A two-helix minibinder on a PIN-family toxin

Met80 of the target was the most distinctive residue of this site: a long, flexible, nonpolar side chain in a loop, on a surface otherwise rich in arginine. The target was the PIN-family toxin component of a toxin-antitoxin system from a Verrucomicrobiota bacterium. The binder was a minibinder of 67 residues, whose contacts came from two helices and the loop between them. All structures here were computed, and so were all outcomes: where this text speaks of better or worse binding, it reports a model's expectation, not a measurement.

Target sequence: MKRVVCDTNVILSGMLWNGAPRQVLARIEQGKHNLFTSRVLLEELDRVLRYSKFITIFGKAGLGRRDVLRWMVRNSTIVMAKPLDRPVVLADPSDDCVLACAVSASAEAVVSGDKHLLAIHSFRGIPILTTGRFLAVR

Starting binder sequence: MKTSEELIEEIKEIQRSVLANIESLVEDYKENGFSAEEAKEDIEFLLGLFADFVEEKLKEIEENEKQ

Predicted structure:
């Protein structure tokens, strides 16, 4: 799967801890996958990074908000994403932004730990996978 | 402690990534059904991020020169 979109939690977890999200980010850094994002998703990432709990957690890891955003700019392609015609994930409207980005990027996978996204299984032919399932597929 | 030369090189690295994304947006927005105004919003966002990164590095360069 060459063209991929990751949700915010995959990015945050991969930057903070060892495990499957970290391995996903490492594959992106190695050029094995093209990570796509959008202005809206980057704005969401920026907003979440400003929460006091994440400031504390990232501070303990020796990282700041700008380190995460810089990583995204260096390691992703930014696409203009058309909003979805109608809401898909009513429980979390930000998940619709992930799906909109994936459609506009012609992504081959969405990588997510979010239960609402994962419950969809696929959207317009794009599989929605956990980090573990994504790593198991080539 | 990073040297000022190393900090300038970091700016150049991020500049290259920002410019590549802007180039892609300029080349593709019409084919993807967007207006020039919509592309401008995304370009301005990217330039804002770049300016923020540069400001951070300028502060580091100034701190290094005081030592």
């Amino acid at each position: 799967m060459k063209r991929v979109v990751c949700d915010t939690n995959v990015i945050l977890s991969g930057m903070l801890w060892n495990g499957a999200p970290r391995q996903v980010l490492a594959r992106i850094e190695q050029g094995k996958h093209n990570l796509f994002t959008s202005r809206v998703l980057l704005e969401e990432l920026d907003r979440v990074l400003r929460y006091s709990k994440f400031i504390t957690i990232f501070g303990k890891a020796g990282l700041g908000r700008r380190d995460v955003l810089r990583w995204m700019v260096r390691n992703s392609t930014i696409v203009m994403a058309k909003p979805l015609d109608r809401p898909v994930v009513l429980a979390d409207p930000s998940d619709d932004c992930v799906l909109a980005c994936a459609v506009s990027a012609s992504a081959e996978a969405v990588v997510s730990g979010d239960k609402h996204l994962l419950a969809i299984h696929s959207f317009r032919g794009i599989p929605i996978l956990t980090t573990g399932r994504f790593l198991a597929v080539r | 402690m990073k040297t000022s030369e190393e900090l300038i090189e970091e700016i150049k690295e991020i500049q290259r990534s920002v410019l590549a994304n802007i180039e892609s947006l300029v080349e593709d927005y019409k084919e993807n059904g967007f207006s020039a105004e919509e592309a401008k919003e995304d370009i301005e966002f990217l330039l804002g991020l770049f300016a923020d990164f540069v400001e951070e590095k300028l502060k580091e360069i100034e701190e290094n020169e005081k030592q």

The site had two characters. Target helices supplied Arg39, Arg65, Arg66, Arg70 and Arg74, with Leu42, Leu69 and Val73 among them. A target loop, Ser76 to Lys82, supplied Ile78, Met80 and exposed backbone. In the starting design, binder helix 1 set Glu13 against Arg74, Ile14 against Arg70 and Val73, Asn21 against Ile78, and Leu25 against Met80. Phe34, in the binder's loop, covered Met80, Ala81 and Lys82. Helix 2 placed Glu41 and Asp42 at Arg39, Leu46 at Ile78, and Asp52, Phe53 and Glu56 among Arg66, Leu69 and Arg70. Each mutant below was compared with the running best, which at first was this starting design.

Introduced into the running best, Ile14→Leu together with Leu46→Gln produced a large predicted loss in binding to the target. Ile14, on helix 1, had touched Arg70, Val73 and Arg74; Leu14 kept only Val73. Gln46, on helix 2, still lay against Ile78, but offered a polar side chain to a nonpolar one, which may have suited it poorly. Asp52 also lost its salt bridge with Arg66. The two substitutions were not separated, and the running best stood.

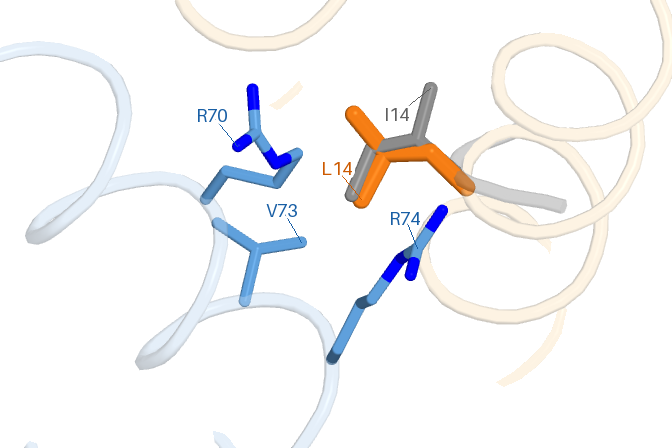
Ile14→Leu in the binder, old side chain gray and new one orange, with target residues Arg70, Val73 and Arg74 in blue. Each close-up shows one of several predicted models, with close polar atoms joined by dashes; the discussion ignores those that don't recur across predictions.

Consider Asn21→Gln with Asp28→Gln, both on helix 1. Relative to the running best, the predicted affinity of this binder for the target was plainly raised. Asn21 had hydrogen-bonded to the backbone of Ile78; Gln21 reached the backbone of Val73, Ser76 and Ile78. Asp28 had made no steady contact, whereas Gln28 hydrogen-bonded to the backbone of Ile78 and Met80. The longer, uncharged amide side chains probably suited this exposed backbone, though the share due to each was unknown. Both were carried forward.

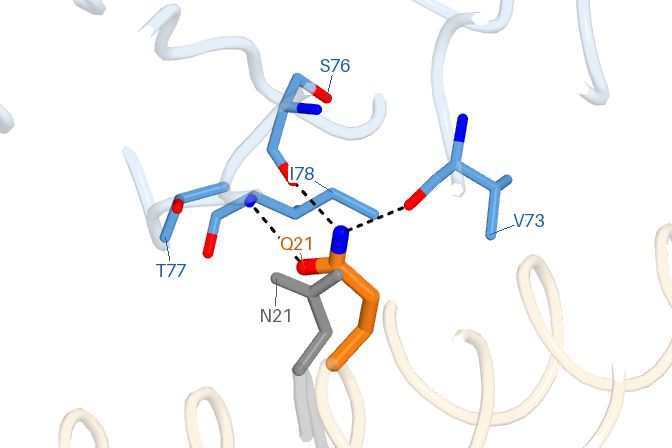
Asn21→Gln in the binder, shown with target residues Val73, Ser76, Thr77 and Ile78.

Binding verdict, Leu25→Tyr with Phe34→Tyr in the binder: predicted to be much worsened. Leu25, on helix 1, had lain against Ile78 and Met80, and Tyr25 kept only Met80. Tyr34, in the loop, kept Met80 but lost Ala81 and Lys82. Gln28 and Ala39 also lost their packing on Met80. The bulkier, more polar Tyr25 may have fitted less well, but this mutant could not say which substitution mattered. The running best was unchanged.

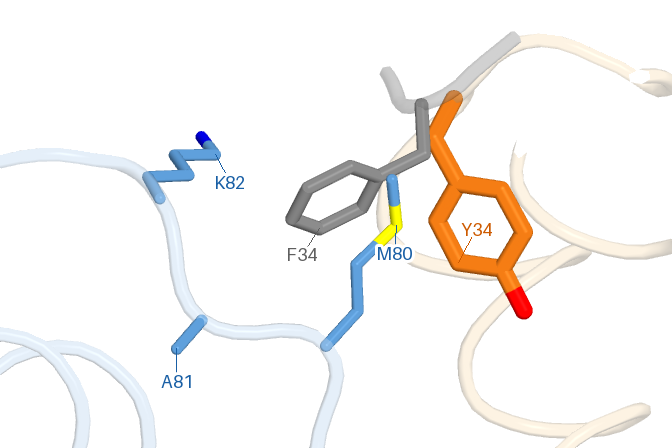
Phe34→Tyr in the binder, shown with target residues Met80, Ala81 and Lys82.

Introduced into the running best, Leu25→Glu together with Phe34→Leu produced a large predicted loss in binding to the target. Glu25 still touched Ile78 and Met80, so the contacts alone did not show the damage; a negative charge against two nonpolar side chains was a likely contributor. Leu34 kept Met80 but gave up Ala81 and Lys82. Again the effects were entangled, and neither substitution was kept.

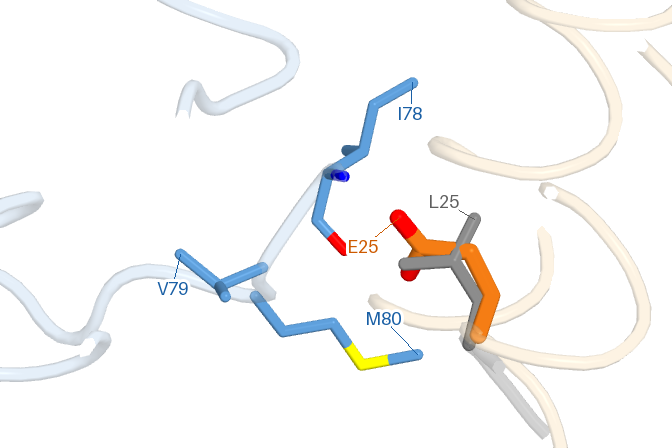
Leu25→Glu in the binder, shown with target residues Ile78, Val79 and Met80.

Consider Gln28→Leu with Phe53→Asp. Relative to the running best, the predicted affinity of this binder for the target was greatly lowered. Gln28 had hydrogen-bonded to the backbone of Ile78 and Met80, and Phe53, on helix 2, had packed against Arg66, Leu69 and Arg70. The model could not place the mutant reliably, so its new contacts could not be read. Leucine cannot replace the side-chain hydrogen bonds of Gln28, and aspartate lacks the aromatic surface of Phe53; either loss, or both, may have counted. The running best stayed in place.

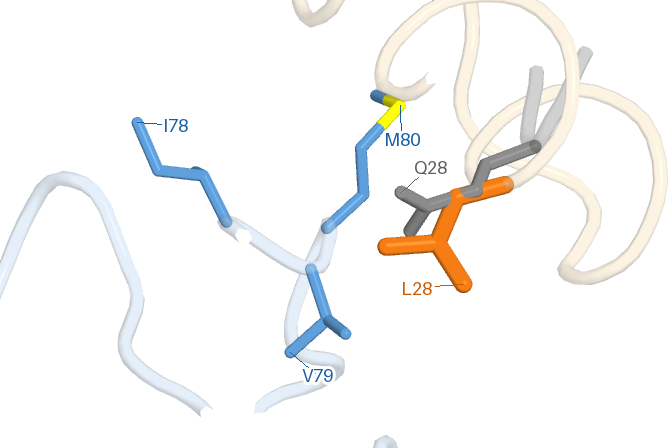
Gln28→Leu in the binder, laid onto the earlier design's pose, with target residues Ile78, Val79 and Met80.

Binding verdict, Phe34→Tyr alone in the binder: predicted to hold steady. Tyr34 kept Met80 and Lys82 and lost Ala81. Tyr29 of the binder gained contact with Met80, while Gln28 and Ala39 lost theirs. Tyrosine retained the aromatic ring, which may be why little changed. Since this substitution was neutral by itself, the earlier loss with Leu25→Tyr probably came from Tyr25 or from the pairing. Phe34 was retained.

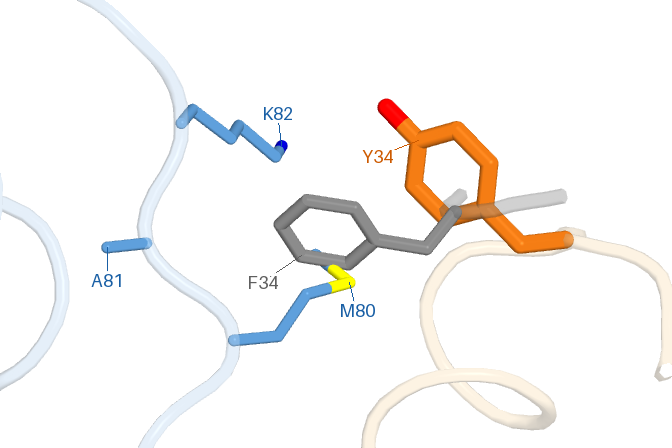
Phe34→Tyr as a single substitution in the binder, shown with target residues Met80, Ala81 and Lys82.

Introduced into the running best, Asp42→Asn produced a plain predicted gain in binding to the target. Asp42, on helix 2, had formed a salt bridge with Arg39; Asn42 gave that up and lay against Met80 instead. Gln28 and Ala39 lost packing on Met80. By contact count the exchange looked unpromising, and the contacts did not explain the gain. It did show that a salt bridge at this position was not indispensable in the model. Asn42 was carried forward.

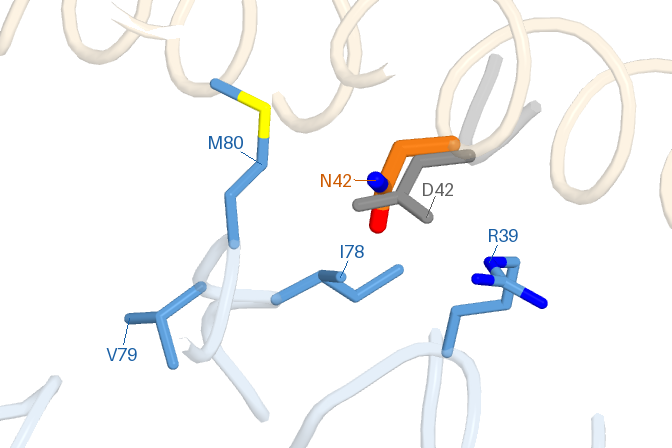
Asp42→Asn in the binder, shown with target residues Arg39, Ile78, Val79 and Met80.

Consider Ile14→Glu with Phe34→Leu. Relative to the running best, the predicted affinity of this binder for the target was greatly lowered. Glu14 remained against Arg70, as Ile14 had been, but no salt bridge between them appeared, despite their opposite charges. Leu34 kept Met80 and lost Lys82. Farther along the interface, Asp52 lost its salt bridge with Arg65, and Glu56 lost its contacts with Arg66 and Arg70. The loss of nonpolar surface at position 14 may have contributed, but the pair was not resolved. Neither substitution was kept.

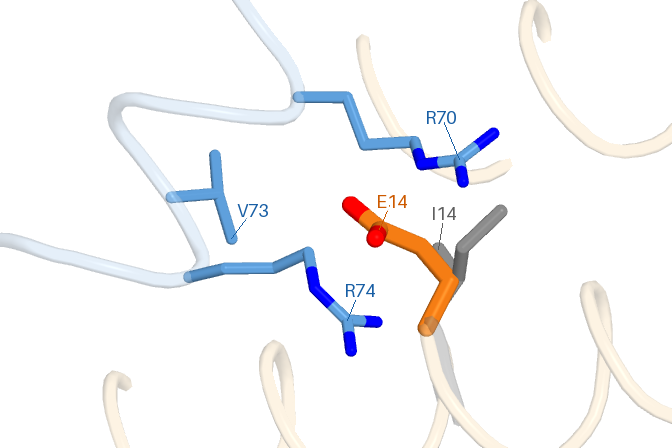
Ile14→Glu in the binder, shown with target residues Arg70, Val73 and Arg74.

Binding verdict, Phe34→Tyr in the binder, now alongside Asn42: predicted to be steady. Tyr34 kept both Met80 and Lys82 and added a hydrogen bond to the backbone of Met80. The extra bond brought no visible benefit, and the contacts did not show what offset it. As before, one aromatic residue stood in for the other, and Phe34 remained.

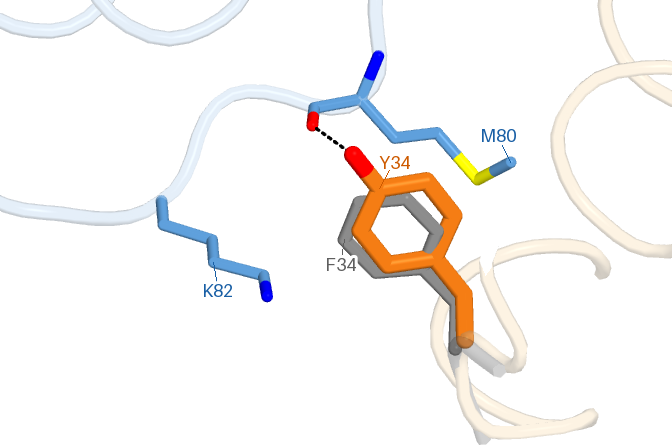
Phe34→Tyr in the binder carrying Asn42, shown with target residues Met80 and Lys82.

Introduced into the running best, Glu13→Leu produced no net predicted change in binding to the target. Glu13, on helix 1, had formed a salt bridge with Arg74; Leu13 made only slight contact with it. The bridge therefore seemed to contribute little overall, perhaps because burying or pairing charges carries a cost as well as a benefit. Glu13 was retained.

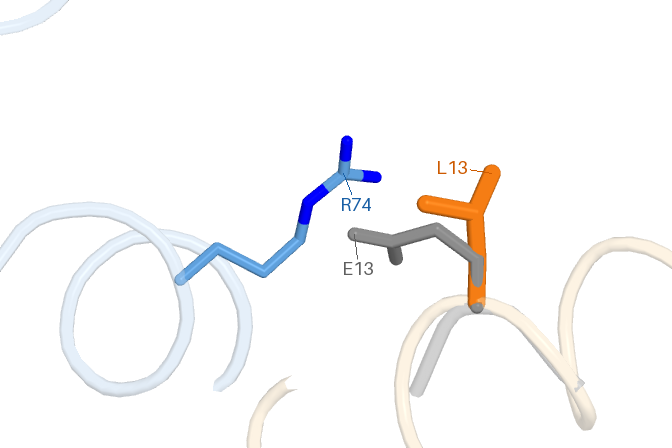
Glu13→Leu in the binder, shown with target residue Arg74.

Consider Ser17→Thr with Ala39→Asn. Relative to the running best, the predicted affinity of this binder for the target was lowered. Thr17, on helix 1, still packed against Arg74, as Ser17 had. On helix 2, Asn39 gained packing on Met80 where Ala39 had made only slight contact, but neighboring Asn42 lost its own. A polar side chain may have been a poor partner for Met80, though Thr17 could not be excluded as a cause. The running best was unchanged.

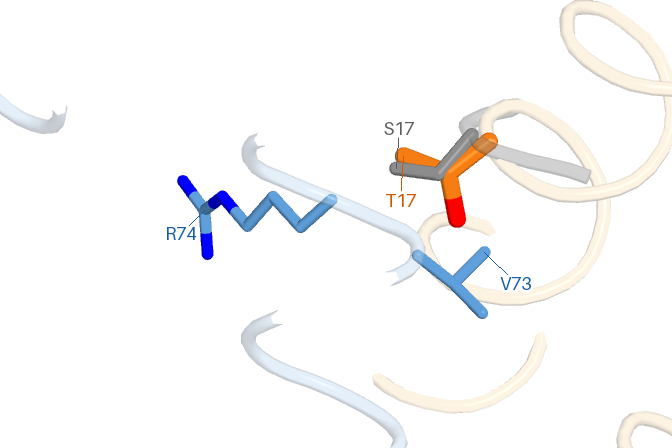
Ser17→Thr in the binder, shown with target residues Val73 and Arg74.

Binding verdict, Ala39→Ser with Asp52→Asn in the binder: predicted to be worsened. Ser39 touched Met80 as slightly as Ala39 had. Asp52, on helix 2, had formed salt bridges with Arg65 and Arg66; Asn52 kept only packing against Arg66. Losing a negative charge between two arginines was a plausible reason, but Ser39 was not tested apart from it. Both substitutions were set aside.

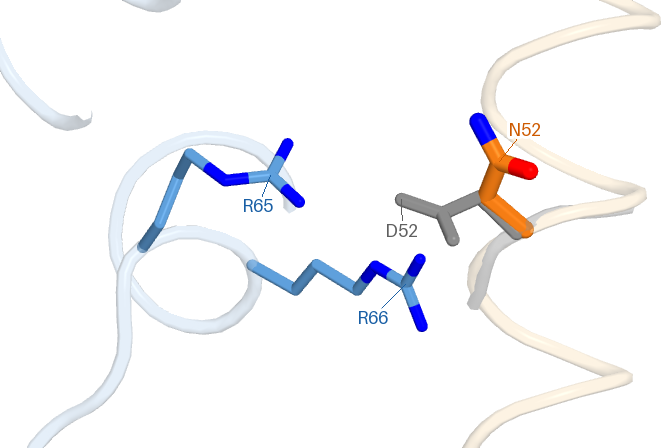
Asp52→Asn in the binder, shown with target residues Arg65 and Arg66.

Introduced into the running best, Gln21→Leu produced a plain predicted loss in binding to the target. Leu21 packed on Val73, Thr77 and Ile78, a broader set than the Ile78 packing of Gln21, but it gave up the hydrogen bonds to the backbone of Val73, Ser76 and Ile78. As a single substitution, this suggested that nonpolar contact did not repay the lost hydrogen bonds. Gln21 stayed.

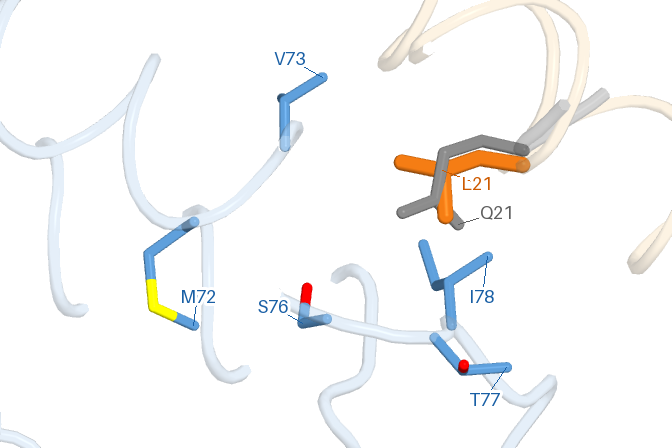
Gln21→Leu in the binder, shown with target residues Met72, Val73, Ser76, Thr77 and Ile78.

Consider Glu13→Gln. Relative to the running best, the predicted affinity of this binder for the target was neither raised nor lowered. Gln13 replaced the salt bridge to Arg74 with a hydrogen bond. Together with the neutral Leu13 mutant, this suggested a tolerant position at which charge was not essential. Glu13 was again retained.

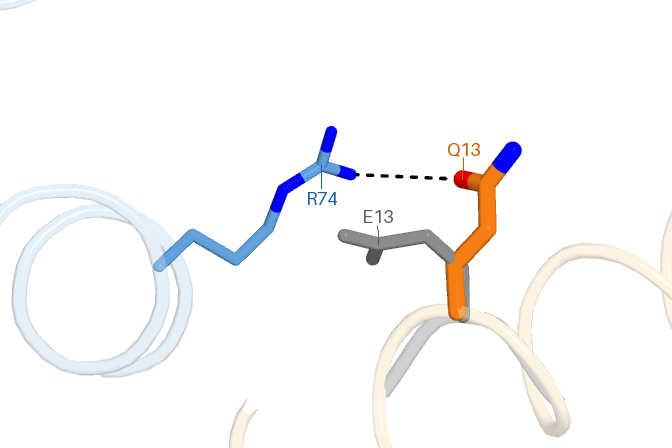
Glu13→Gln in the binder, shown with target residue Arg74.

Binding verdict, Glu41→Ser in the binder: predicted to be steady. Glu41, on helix 2, had formed a salt bridge with Arg39, while the short Ser41 made only slight contact. The salt bridge apparently added little net benefit here. Glu41 was kept.

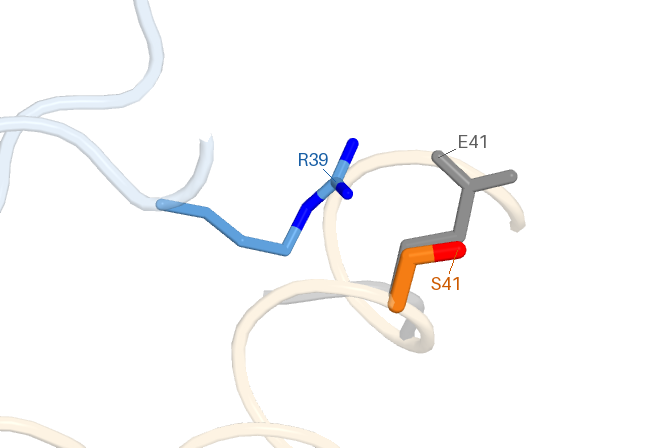
Glu41→Ser in the binder, shown with target residue Arg39.

Introduced into the running best, Glu41→Asp produced no net predicted change in binding to the target. Aspartate kept the negative charge but is shorter, and its contact with Arg39 was slight, with no salt bridge. The result agreed with that of Ser41: contact with Arg39 from this position appeared dispensable. Glu41 remained.

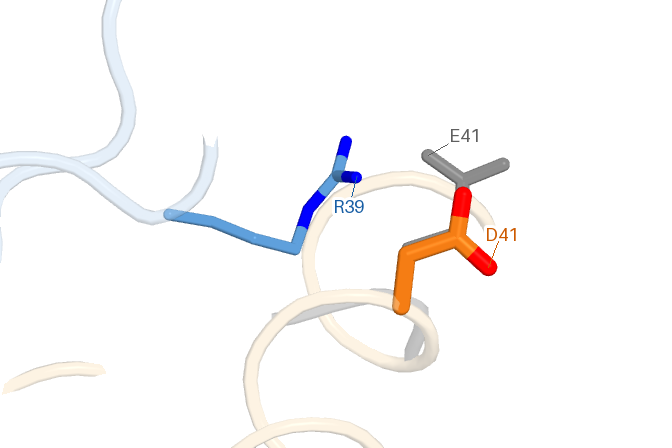
Glu41→Asp in the binder, shown with target residue Arg39.

Consider Ala39→Leu. Relative to the running best, the predicted affinity of this binder for the target was plainly raised. Ala39 had made only slight contact with Met80, and Leu39 packed against it. A larger nonpolar side chain probably suited Met80 better, an inference compatible with the losses seen when Asn39 and Ser39 were each paired with another substitution. Leu39 was carried forward.

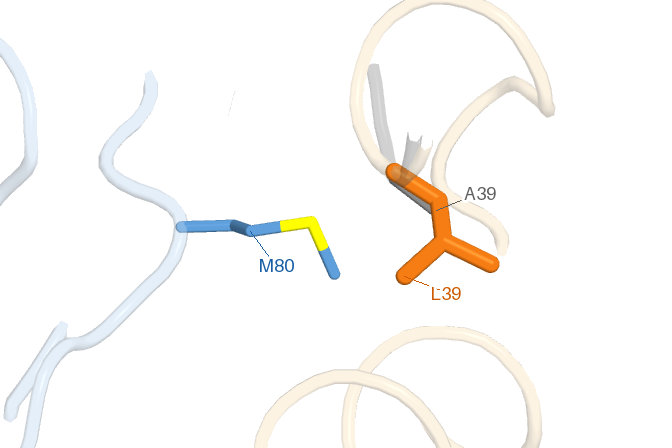
Ala39→Leu in the binder, shown with target residue Met80.

Binding verdict, Gln21→Leu with Glu56→Asp in the binder: predicted to be worsened. Leu21 again exchanged its backbone hydrogen bonds for packing on Val73, Thr77 and Ile78. Asp56, on helix 2, formed a salt bridge with Arg66 in place of the one Glu56 had made with Arg70. Leu21 had been unfavorable by itself, so it probably contributed here; what Asp56 added was unclear. The running best stood.

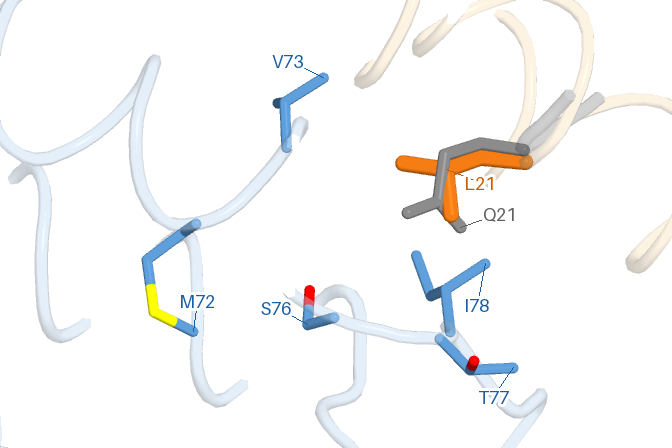
Gln21→Leu in the binder carrying Leu39, shown with target residues Met72, Val73, Ser76, Thr77 and Ile78.

The overall best was therefore the binder carrying Asn21→Gln, Asp28→Gln, Asp42→Asn and Ala39→Leu. Its predicted affinity was far above that of the starting design, and its modelled interface was confident.

Final binder sequence: MKTSEELIEEIKEIQRSVLAQIESLVEQYKENGFSAEELKENIEFLLGLFADFVEEKLKEIEENEKQ

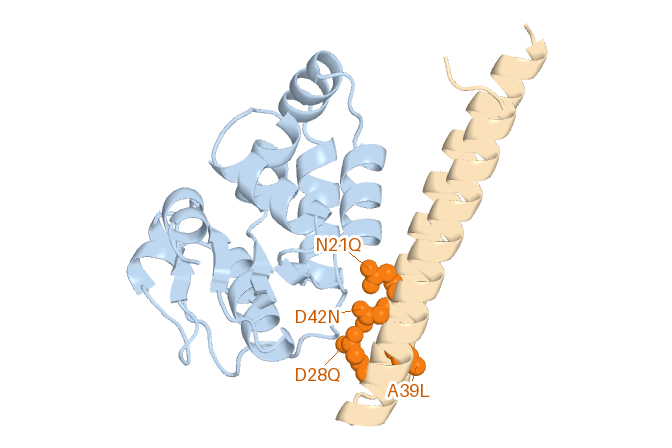
The whole final complex, target pale blue and binder pale orange, with the side chains that differ from the starting design as orange spheres.

What the predictions favor for this target is a binder that treats its two surfaces differently. Along the loop from Ser76 to Met80, they favor long, uncharged side chains able to hydrogen-bond to target backbone. Gln21 is the best-supported case, since leucine there was unfavorable even alone; Gln28 is promising, but was only ever changed alongside another residue. Around Ile78 and Met80, they favor nonpolar side chains: Leu39 has direct support, while Leu25 and Leu46 are backed only by paired substitutions. At position 34 an aromatic residue appears suitable, phenylalanine or tyrosine alike; leucine there always accompanied a second change, so its own cost is unknown.

Over the arginine-rich helices, the predictions favor keeping Ile14, Asp52 and Phe53, with the caution that none was tested singly. Salt bridges are not uniformly valuable. Those of Glu13 with Arg74 and Glu41 with Arg39 could be lost without net effect, and asparagine was preferred to aspartate at position 42. The main things to avoid are giving up hydrogen bonds to the loop backbone for greasy contact, and, more tentatively, setting polar or charged side chains against Ile78 and Met80. A contact list is a guide, not a verdict: Asn42 improved the prediction while losing a salt bridge, and Tyr34 gained a hydrogen bond without improving it.